User: What is the target?

Reply: It is a sporulation protein of the YlmC/YmxH family from Bacilli, or possibly one domain of it. The site lies mostly on strands and loops, where hydrophobic side chains mix with polar and charged ones.

User: The binder is an antibody Fv, numbered sequentially along each chain.

Target sequence: MVTLSELQTKEVIIISDGKRVGHISDLEIDPIRGRITALIVYLREKNGLFGKADELIIYWDQIVTIGIDVILVRDANGQRLLID

Starting design: VH: EVQLVQSGAEVKKPGASVKVSCKASGYTFTDYLMHWVRQAPGQGLEWIGGIGPNLGNAYYRRKFQGRVTMTADTSTSTVYMELSSLRSEDTAVYYCARLTLTSKTYLFYLDYWGQGTLVTVSS VL: DVQVTQSPSSLSASVGDRVTITCRSSQSLENEDGYNSLSWYLHKPGKAPQLLIYDVSNRASGVPDRFSGSGSGTDFTLTISSLQPEDFATYYCLQTYFEPYTFGQGTKVEIK

In silico complex, binder last:
């Protein structure tokens, strides 16, 4: 069992190159099925949440593990970024 | 104390499959990744891949992609590695090893290793 | 793939000698914070590999202080300050910054 606040304390690391990408900022939810479909990291942003230009969307099948201190993910090339 | 205990030695013919187990104890199984490394006779260590036991997601070195499957059973704290379409060059000692990291720096390393499982592939 | 090359491939030494083994990576292992993802392992025939040094220079629990590690970027060194009888083994470095994780080819330390 993990809470959103607990998830947000964990460092997101892309395991394939050790890159630290930050912390979970938001969730993508399927409201019909009541499922979390993705974790979202807002990358460096000029205007904060509403003005963001870049985001990393981490779909559930990209997550290798959710550990005590880290969320380990694989880069699946199709990772969508919103760029300024 | 952390222990990783592997299944016993196997002798296989070319074209067969082998499934090696690695039972973990002494820690919270789902908090760490499990990796597999092998050593062929007279050779160095070769990384095969790893698995996150809580979600069951595995990742493999490209040369093994399509021939290796890693799975985890959280009820028994056991990781399995299955290698198919065996060839003589797959003869090796196969090790499971726990991947961990340094909390403030997020650097990875293999801190505890199983005793090894000899897999011999011969006709 | 990142290539990791150890030097020497083998050496002969006597008890009490100072031994130095180098590990060179084809790409820098240094992350954005200046930390390097390089570890060292000892391996004796018939036994599991044993972690000696993690994060370049940190000794694992129970590892004697005669073992030390140093380096950064592409060049790393394991030093045994005074070789003991139990230290005759093969030593491997491992880089864990880039997939696939790659070991050096090993350095066999033998009794002279």
């Amino acid at each position: 069992m993990v809470t959103l606040s607990e998830l947000q304390t964990k460092e997101v690391i892309i395991i394939s190159d050790g890159k630290r990408v930050g912390h979970i900022s938001d969730l993508e939810i399927d409201p019909i099925r009541g499922r979390i479909t993705a974790l979202i990291v807002y990358l460096r942003e000029k205007n904060g949440l509403f003005g963001k230009a870049d985001e990393l969307i981490i779909y559930w099948d990209q997550i290798v593990t959710i550990g005590i201190d880290v969320i380990l993910v694989r880069d699946a090339n199709g990772q969508r970024l919103l760029i300024d | 104390e952390v222990q990783l205990v592997q299944s016993g030695a196997e002798v296989k013919k070319p074209g067969a499959s082998v499934k090696v187990s690695c039972k973990a104890s002494g820690y919270t199984f789902t908090d760490y990744l499990m990796h597999w490394v092998r050593q062929a006779p007279g050779q160095g260590l070769e990384w095969i891949g790893g698995i996150g036991p809580n979600l069951g997601n595995a990742y493999y070195r490209r040369k093994f992609q399509g021939r290796v499957t890693m799975t985890a059973d959280t009820s028994t704290s056991t990781v399995y590695m299955e290698l198919s379409s065996l060839r003589s060059e797959d003869t090796a000692v196969y090790y499971c090893a726990r991947l961990t990291l340094t909390s403030k720096t997020y650097l990875f390393y293999l801190d505890y290793w199983g005793q090894g499982t000899l897999v011999t592939v011969s006709s | 793939d990142v290539q990791v090359t150890q030097s020497p491939s083998s050496l002969s030494a006597s008890v009490g000698d100072r031994v130095t083994i180098t590990c060179r990576s084809s790409q820098s292992l240094e992350n954005e914070d200046g930390y390097n993802s390089l570890s060292w392992y000892l391996h004796k025939p018939g036994k599991a590999p044993q972690l000696l040094i993690y994060d370049v220079s940190n000794r694992a629990s129970g590892v004697p202080d005669r073992f030390s590690g140093s380096g950064s970027g592409t060049d790393f060194t394991l030093t045994i300050s005074s070789l003991q009888p139990e230290d005759f083994a093969t030593y491997y470095c491992l880089q864990t910054y880039f997939e696939p994780y790659t070991f050096g080819q090993g350095t066999k330390v033998e009794i002279k």

What are your answers based on?

Reply: All structures and binding effects here are computational predictions, with no experimental measurements behind them. Each mutant is built from and compared with the working design, meaning the best so far.

User: Is binding preserved, improved or reduced after mutating heavy-chain lysine 104 to arginine?

Reply: It is predicted to be preserved, so the working design keeps lysine. In this CDR-H3 position, either side chain only grazes target Arg20. Exchanging one positive residue for another at the fringe of the interface probably changes little.

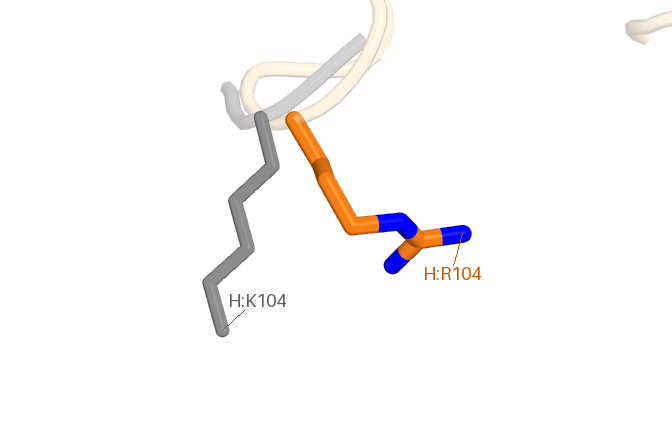
Heavy-chain lysine 104 to arginine, with the old side chain gray and the new one orange; target residues, blue in close-ups, are too distant to appear here. In every panel, a dashed line is a polar contact in that particular model; the description keeps to bonds found in a majority of the models.

User: Does heavy-chain tyrosine 106 to phenylalanine bring about stronger binding than the working design has?

Reply: No, predicted binding is about the same, and tyrosine stays. Tyr106 in CDR-H3 rests against target Glu11, Ile13, Arg20 and Val70. Phenylalanine trades Val70 for target Asp69 and keeps the rest, while light-chain Phe98 picks up target Asp17. The ring seems sufficient without its hydroxyl.

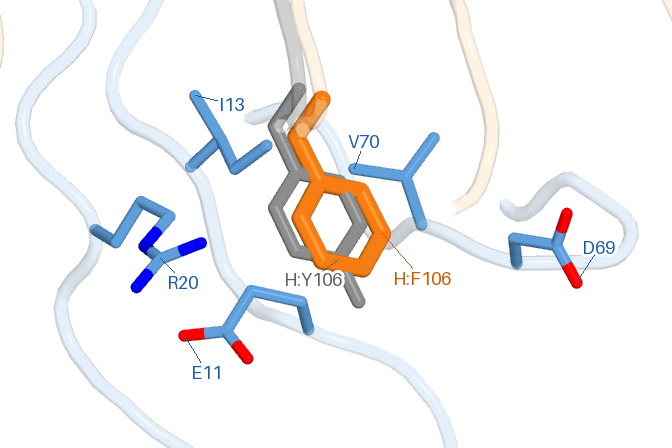
Heavy-chain tyrosine 106 to phenylalanine, with target Glu11, Ile13, Arg20, Asp69 and Val70.

User: Can you tell me whether heavy-chain glycine 52 to phenylalanine makes a weaker binder or not?

Reply: It is predicted to make a far weaker one, so glycine stays. Gly52 in CDR-H2 just brushes target Val64, and with phenylalanine the antibody cannot be placed reliably on the target. There may be no room for a ring, or the loop may need glycine's backbone freedom.

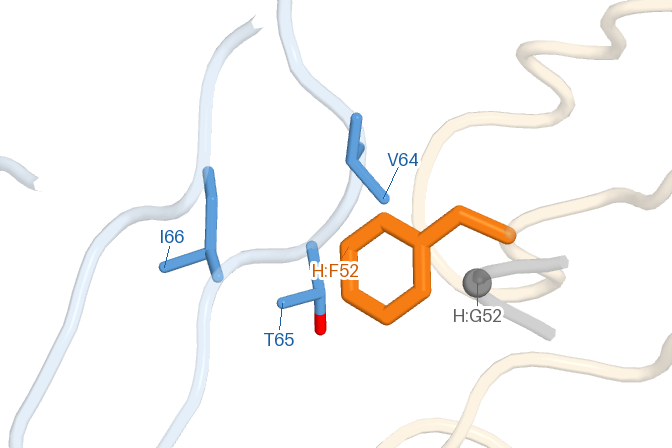
Heavy-chain glycine 52 to phenylalanine, with target Val64, Thr65 and Ile66.

User: Does light-chain tyrosine 97 to arginine make the binder stick better?

Reply: Yes, it improves predicted binding, and Arg97 enters the working design. Tyrosine in this CDR-L3 position lies against target Asp17 and Gly18. Arginine only skims those residues and Ser16, while neighboring light-chain Phe98 settles against Asp17. These contacts do not readily explain the gain. A positive charge near the acidic Asp17 may help, though no salt bridge appears.

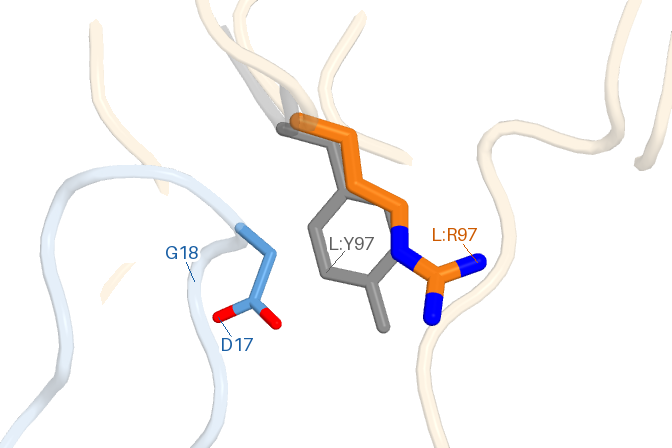
Light-chain tyrosine 97 to arginine, with target Asp17 and Gly18.

User: Label heavy-chain leucine 33 to asparagine as a gain, a loss or neutral for binding.

Reply: A predicted gain, and Asn33 is carried forward. Leucine in this CDR-H1 position touches target Val64, Thr65 and Leu72. Asparagine gives up that packing for a hydrogen bond to Thr65, and heavy-chain Asn57 comes into contact with Val64. A polar partner for the threonine appears to be worth more here than hydrophobic bulk.

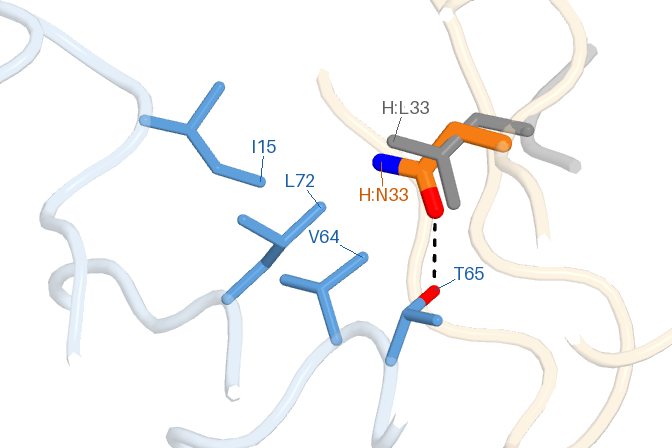
Heavy-chain leucine 33 to asparagine, with target Ile15, Val64, Thr65 and Leu72.

User: Does heavy-chain asparagine 33 to methionine represent an improvement in binding?

Reply: No, it is a predicted regression, so asparagine stays. Methionine loses the hydrogen bond and spreads across target Ile15, Val64, Thr65 and Leu72. Heavy-chain Asn54 gains hydrogen bonds to target Thr65 and the Ile66 backbone, while heavy-chain Asn57 leaves Val64. Methionine, like leucine, touches more of the target than asparagine yet fares worse, which suggests that a hydrogen bond from this particular position matters.

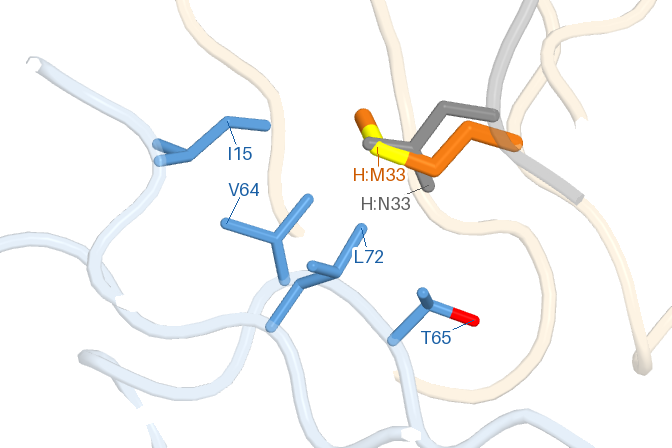
Heavy-chain asparagine 33 to methionine, with target Ile15, Val64, Thr65 and Leu72.

User: Is binding preserved, improved or reduced following heavy-chain asparagine 33 to glycine?

Reply: Greatly reduced, in the prediction, and asparagine again stays. Glycine has no side chain to bond with target Thr65, and no trustworthy bound arrangement emerges. Asparagine's advantage over the larger residues is therefore unlikely to come from smallness alone.

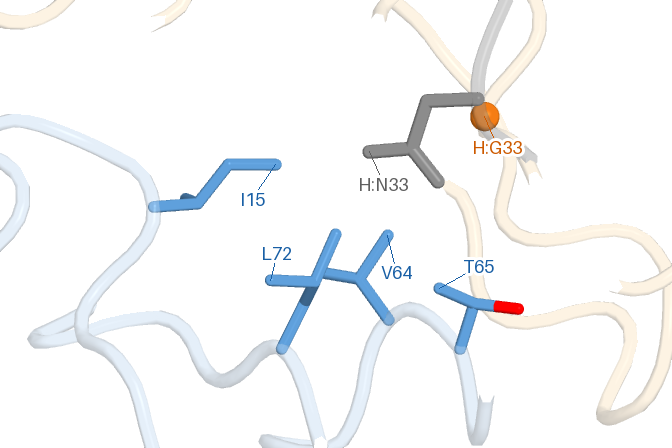
Heavy-chain asparagine 33 to glycine, with target Ile15, Val64, Thr65 and Leu72.

User: Do heavy-chain leucine 55 to methionine and asparagine 57 to lysine together bring about stronger binding?

Reply: Yes, stronger binding is predicted, and both CDR-H2 mutations join the working design. Leu55 touches target Ile63, whereas Met55 reaches Trp60, Val64 and Ile66. Lys57 gives up asparagine's hydrogen bond to the target Ile63 backbone, keeps Val64 and adds Asp61. Flexible methionine may fit the hydrophobic patch better, and lysine may suit the nearby acid, but neither mutation can be credited separately.

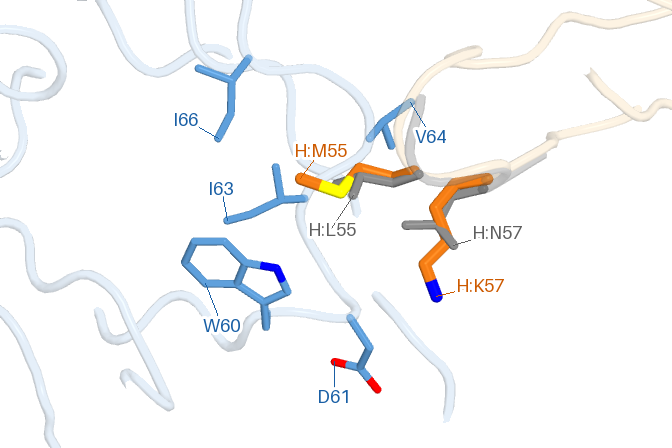
Heavy-chain leucine 55 to methionine and asparagine 57 to lysine, with target Trp60, Asp61, Ile63, Val64 and Ile66.

User: Is the binder any weaker, or not, with heavy-chain glycine 52 to phenylalanine plus light-chain phenylalanine 98 to tyrosine?

Reply: It is computed to be much weaker, and neither mutation is kept. Heavy-chain Gly52 lightly touches target Val64 and Thr65, and Phe98 in CDR-L3 leans on target Asp17. The mutant yields no dependable complex. Phenylalanine at position 52 has the same effect alone in the starting design, so it is the likelier cause, and the tyrosine's effect remains unknown.

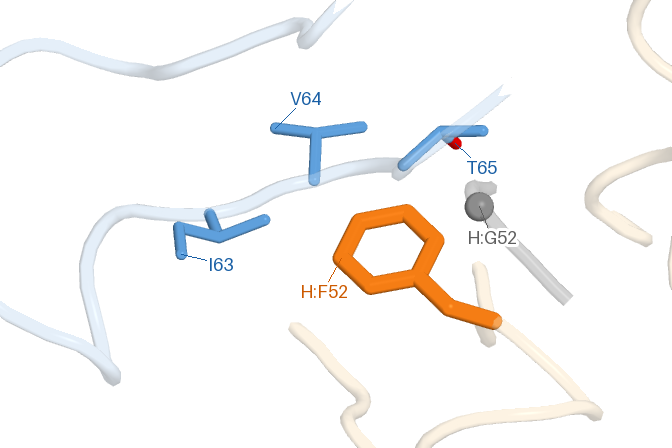
Heavy-chain glycine 52 to phenylalanine, with target Ile63, Val64 and Thr65.

User: In your view, does heavy-chain tyrosine 59 to threonine make the binder stick better?

Reply: No, it makes predicted binding worse, so tyrosine stays. Tyr59 in CDR-H2 lies against target Ile15 and Arg74. Threonine still touches Arg74 and even hydrogen-bonds to it, but loses Ile15. The new bond apparently cannot replace the ring's reach to that hydrophobic side chain.

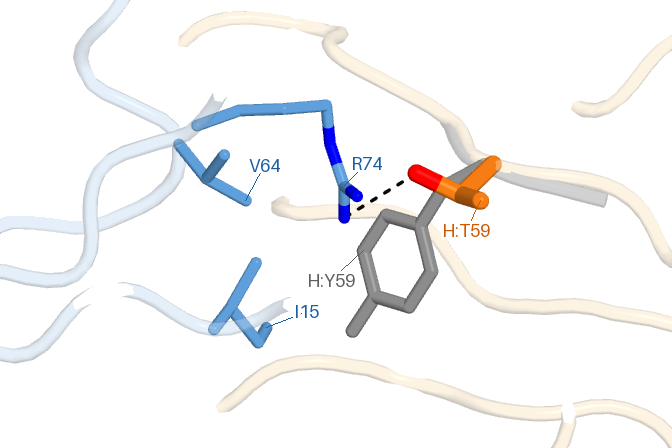
Heavy-chain tyrosine 59 to threonine, with target Ile15, Val64 and Arg74.

User: Is light-chain glutamate 99 to tyrosine a gain, a loss or neutral?

Reply: A large predicted loss, so glutamate is retained. Glu99 in CDR-L3 forms a salt bridge with target Arg74 and sits against Ser16, with a hydrogen bond between their backbones. With tyrosine, the antibody has no convincing placement. Tyrosine could in principle make the backbone bond, so the missing charge or the added bulk is the more plausible cause.

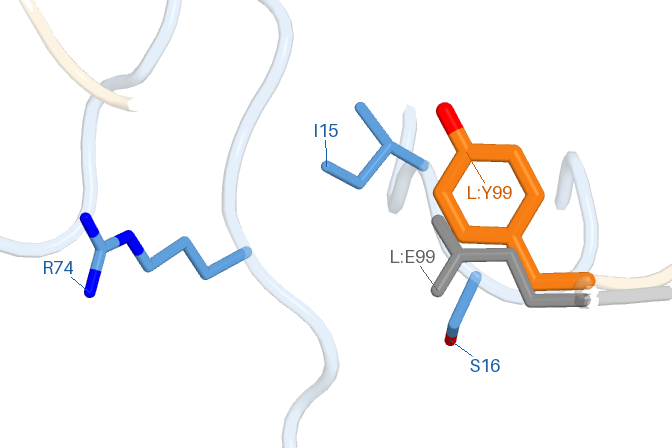
Light-chain glutamate 99 to tyrosine, with target Ile15, Ser16 and Arg74.

User: Does combining heavy-chain tyrosine 59 to glutamine with heavy-chain serine 103 to arginine represent an improvement?

Reply: No, a large regression is predicted, and both are dropped. Gln59 keeps target Ile15 but loses Arg74. In CDR-H3, Arg103 retains serine's contact with target Asp69 and adds a salt bridge to it. Elsewhere, heavy-chain Met55 loses target Ile66, heavy-chain Lys57 swaps packing against target Asp61 for a hydrogen bond to its backbone, and light-chain Arg97 gains a backbone hydrogen bond with target Gly18. Losing the ring may contribute, as with threonine, but the mutations' effects cannot be separated.

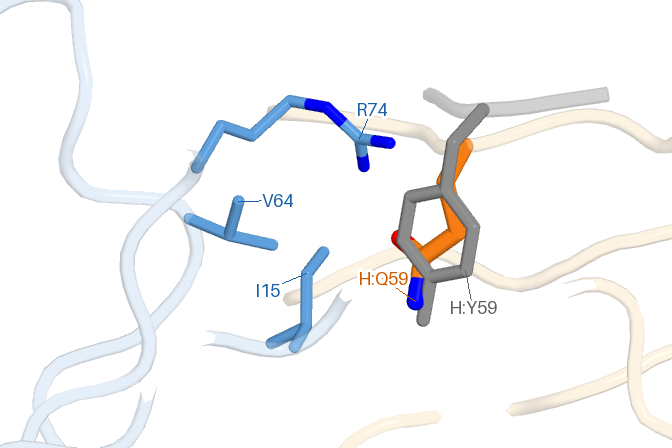
Heavy-chain tyrosine 59 to glutamine, with target Ile15, Val64 and Arg74.

User: Is binding preserved, improved or reduced following heavy-chain threonine 105 to histidine and phenylalanine 108 to tyrosine?

Reply: It is predicted to be sharply reduced, so neither CDR-H3 mutation is kept. Thr105 grazes target Arg20, while histidine makes no consistent contact. Phe108 nestles against target Ile13 and Leu72, but tyrosine holds only Leu72, and heavy-chain Met55 loses target Ile66. A hydroxyl may be unwelcome on this hydrophobic surface, although histidine could share the blame.

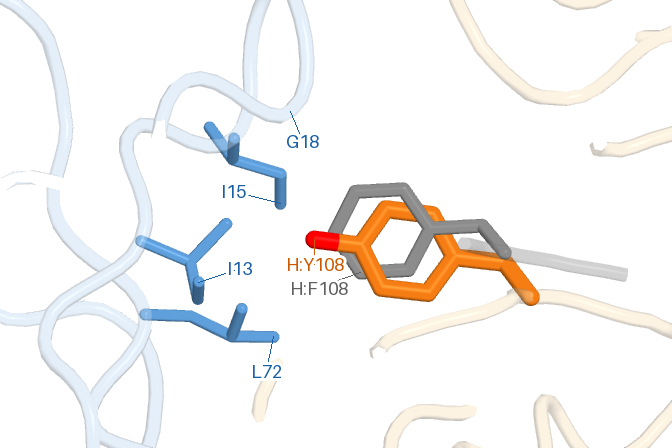
Heavy-chain phenylalanine 108 to tyrosine, with target Ile13, Ile15, Gly18 and Leu72.

User: Does light-chain aspartate 33 to leucine bring about stronger binding?

Reply: No, predicted binding weakens, and aspartate stays. Asp33 in CDR-L1 forms a salt bridge with target Arg20. Leucine still touches the arginine but cannot pair with its charge, which probably accounts for the loss.

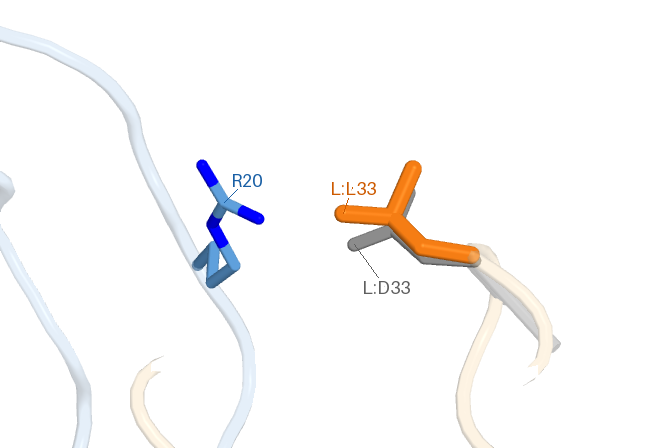
Light-chain aspartate 33 to leucine, with target Arg20.

User: Can you tell me whether or not heavy-chain phenylalanine 108 to valine makes a weaker binder?

Reply: It is expected to make a far weaker one, so phenylalanine stays. The ring spans target Ile13 and Leu72, and with valine no reliable binding geometry is found. Valine is hydrophobic too, but is probably too short to fill that space.

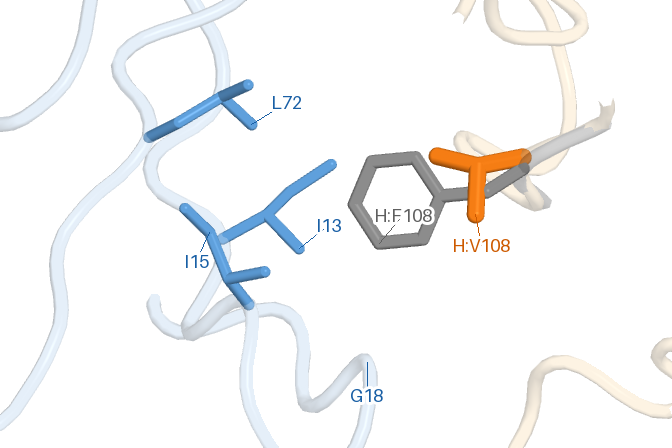
Heavy-chain phenylalanine 108 to valine, laid onto the earlier design's pose, with target Ile13, Ile15, Gly18 and Leu72.

User: Which design comes out best overall?

Reply: The one combining light-chain tyrosine 97 to arginine with heavy-chain leucine 33 to asparagine, leucine 55 to methionine and asparagine 57 to lysine. It is predicted to bind far better than the starting design, and its interface is modelled with confidence.

Final design: VH: EVQLVQSGAEVKKPGASVKVSCKASGYTFTDYNMHWVRQAPGQGLEWIGGIGPNMGKAYYRRKFQGRVTMTADTSTSTVYMELSSLRSEDTAVYYCARLTLTSKTYLFYLDYWGQGTLVTVSS VL: DVQVTQSPSSLSASVGDRVTITCRSSQSLENEDGYNSLSWYLHKPGKAPQLLIYDVSNRASGVPDRFSGSGSGTDFTLTISSLQPEDFATYYCLQTRFEPYTFGQGTKVEIK

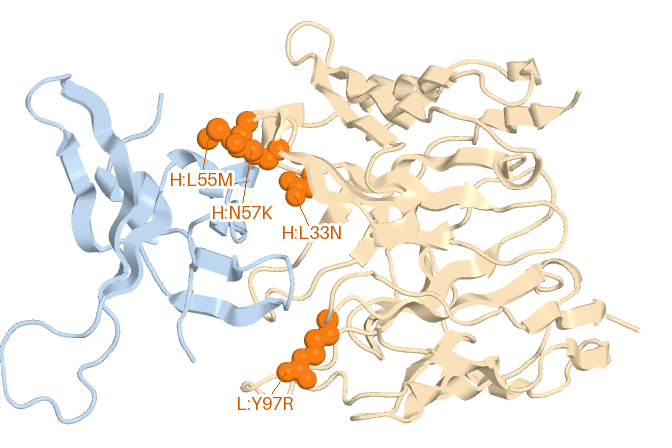
The whole final complex, with the target pale blue, the binder pale orange and the side chains that differ from the start as orange spheres.

User: What does this target want from a binder?

Reply: The predictions favor aromatic rings against its hydrophobic residues: heavy-chain Phe108 on target Ile13 and Leu72, heavy-chain Tyr59 across target Ile15 and Arg74, and tyrosine or phenylalanine at heavy-chain 106. They also favor acidic partners for its arginines, with light-chain Asp33 facing target Arg20 and light-chain Glu99 facing target Arg74.

Near target Thr65, they prefer a hydrogen-bonding asparagine at heavy-chain 33 to leucine, methionine or glycine. Heavy-chain Met55 and Lys57 are favored as a pair along target Trp60 to Ile66, and light-chain Arg97 is favored near target Asp17 for less clear reasons.

They argue against a bulky ring in place of heavy-chain Gly52, smaller side chains at heavy-chain 59 or 108, and uncharged replacements for light-chain Asp33 or Glu99. An added contact does not by itself mean better predicted binding, especially when an existing interaction is lost with it.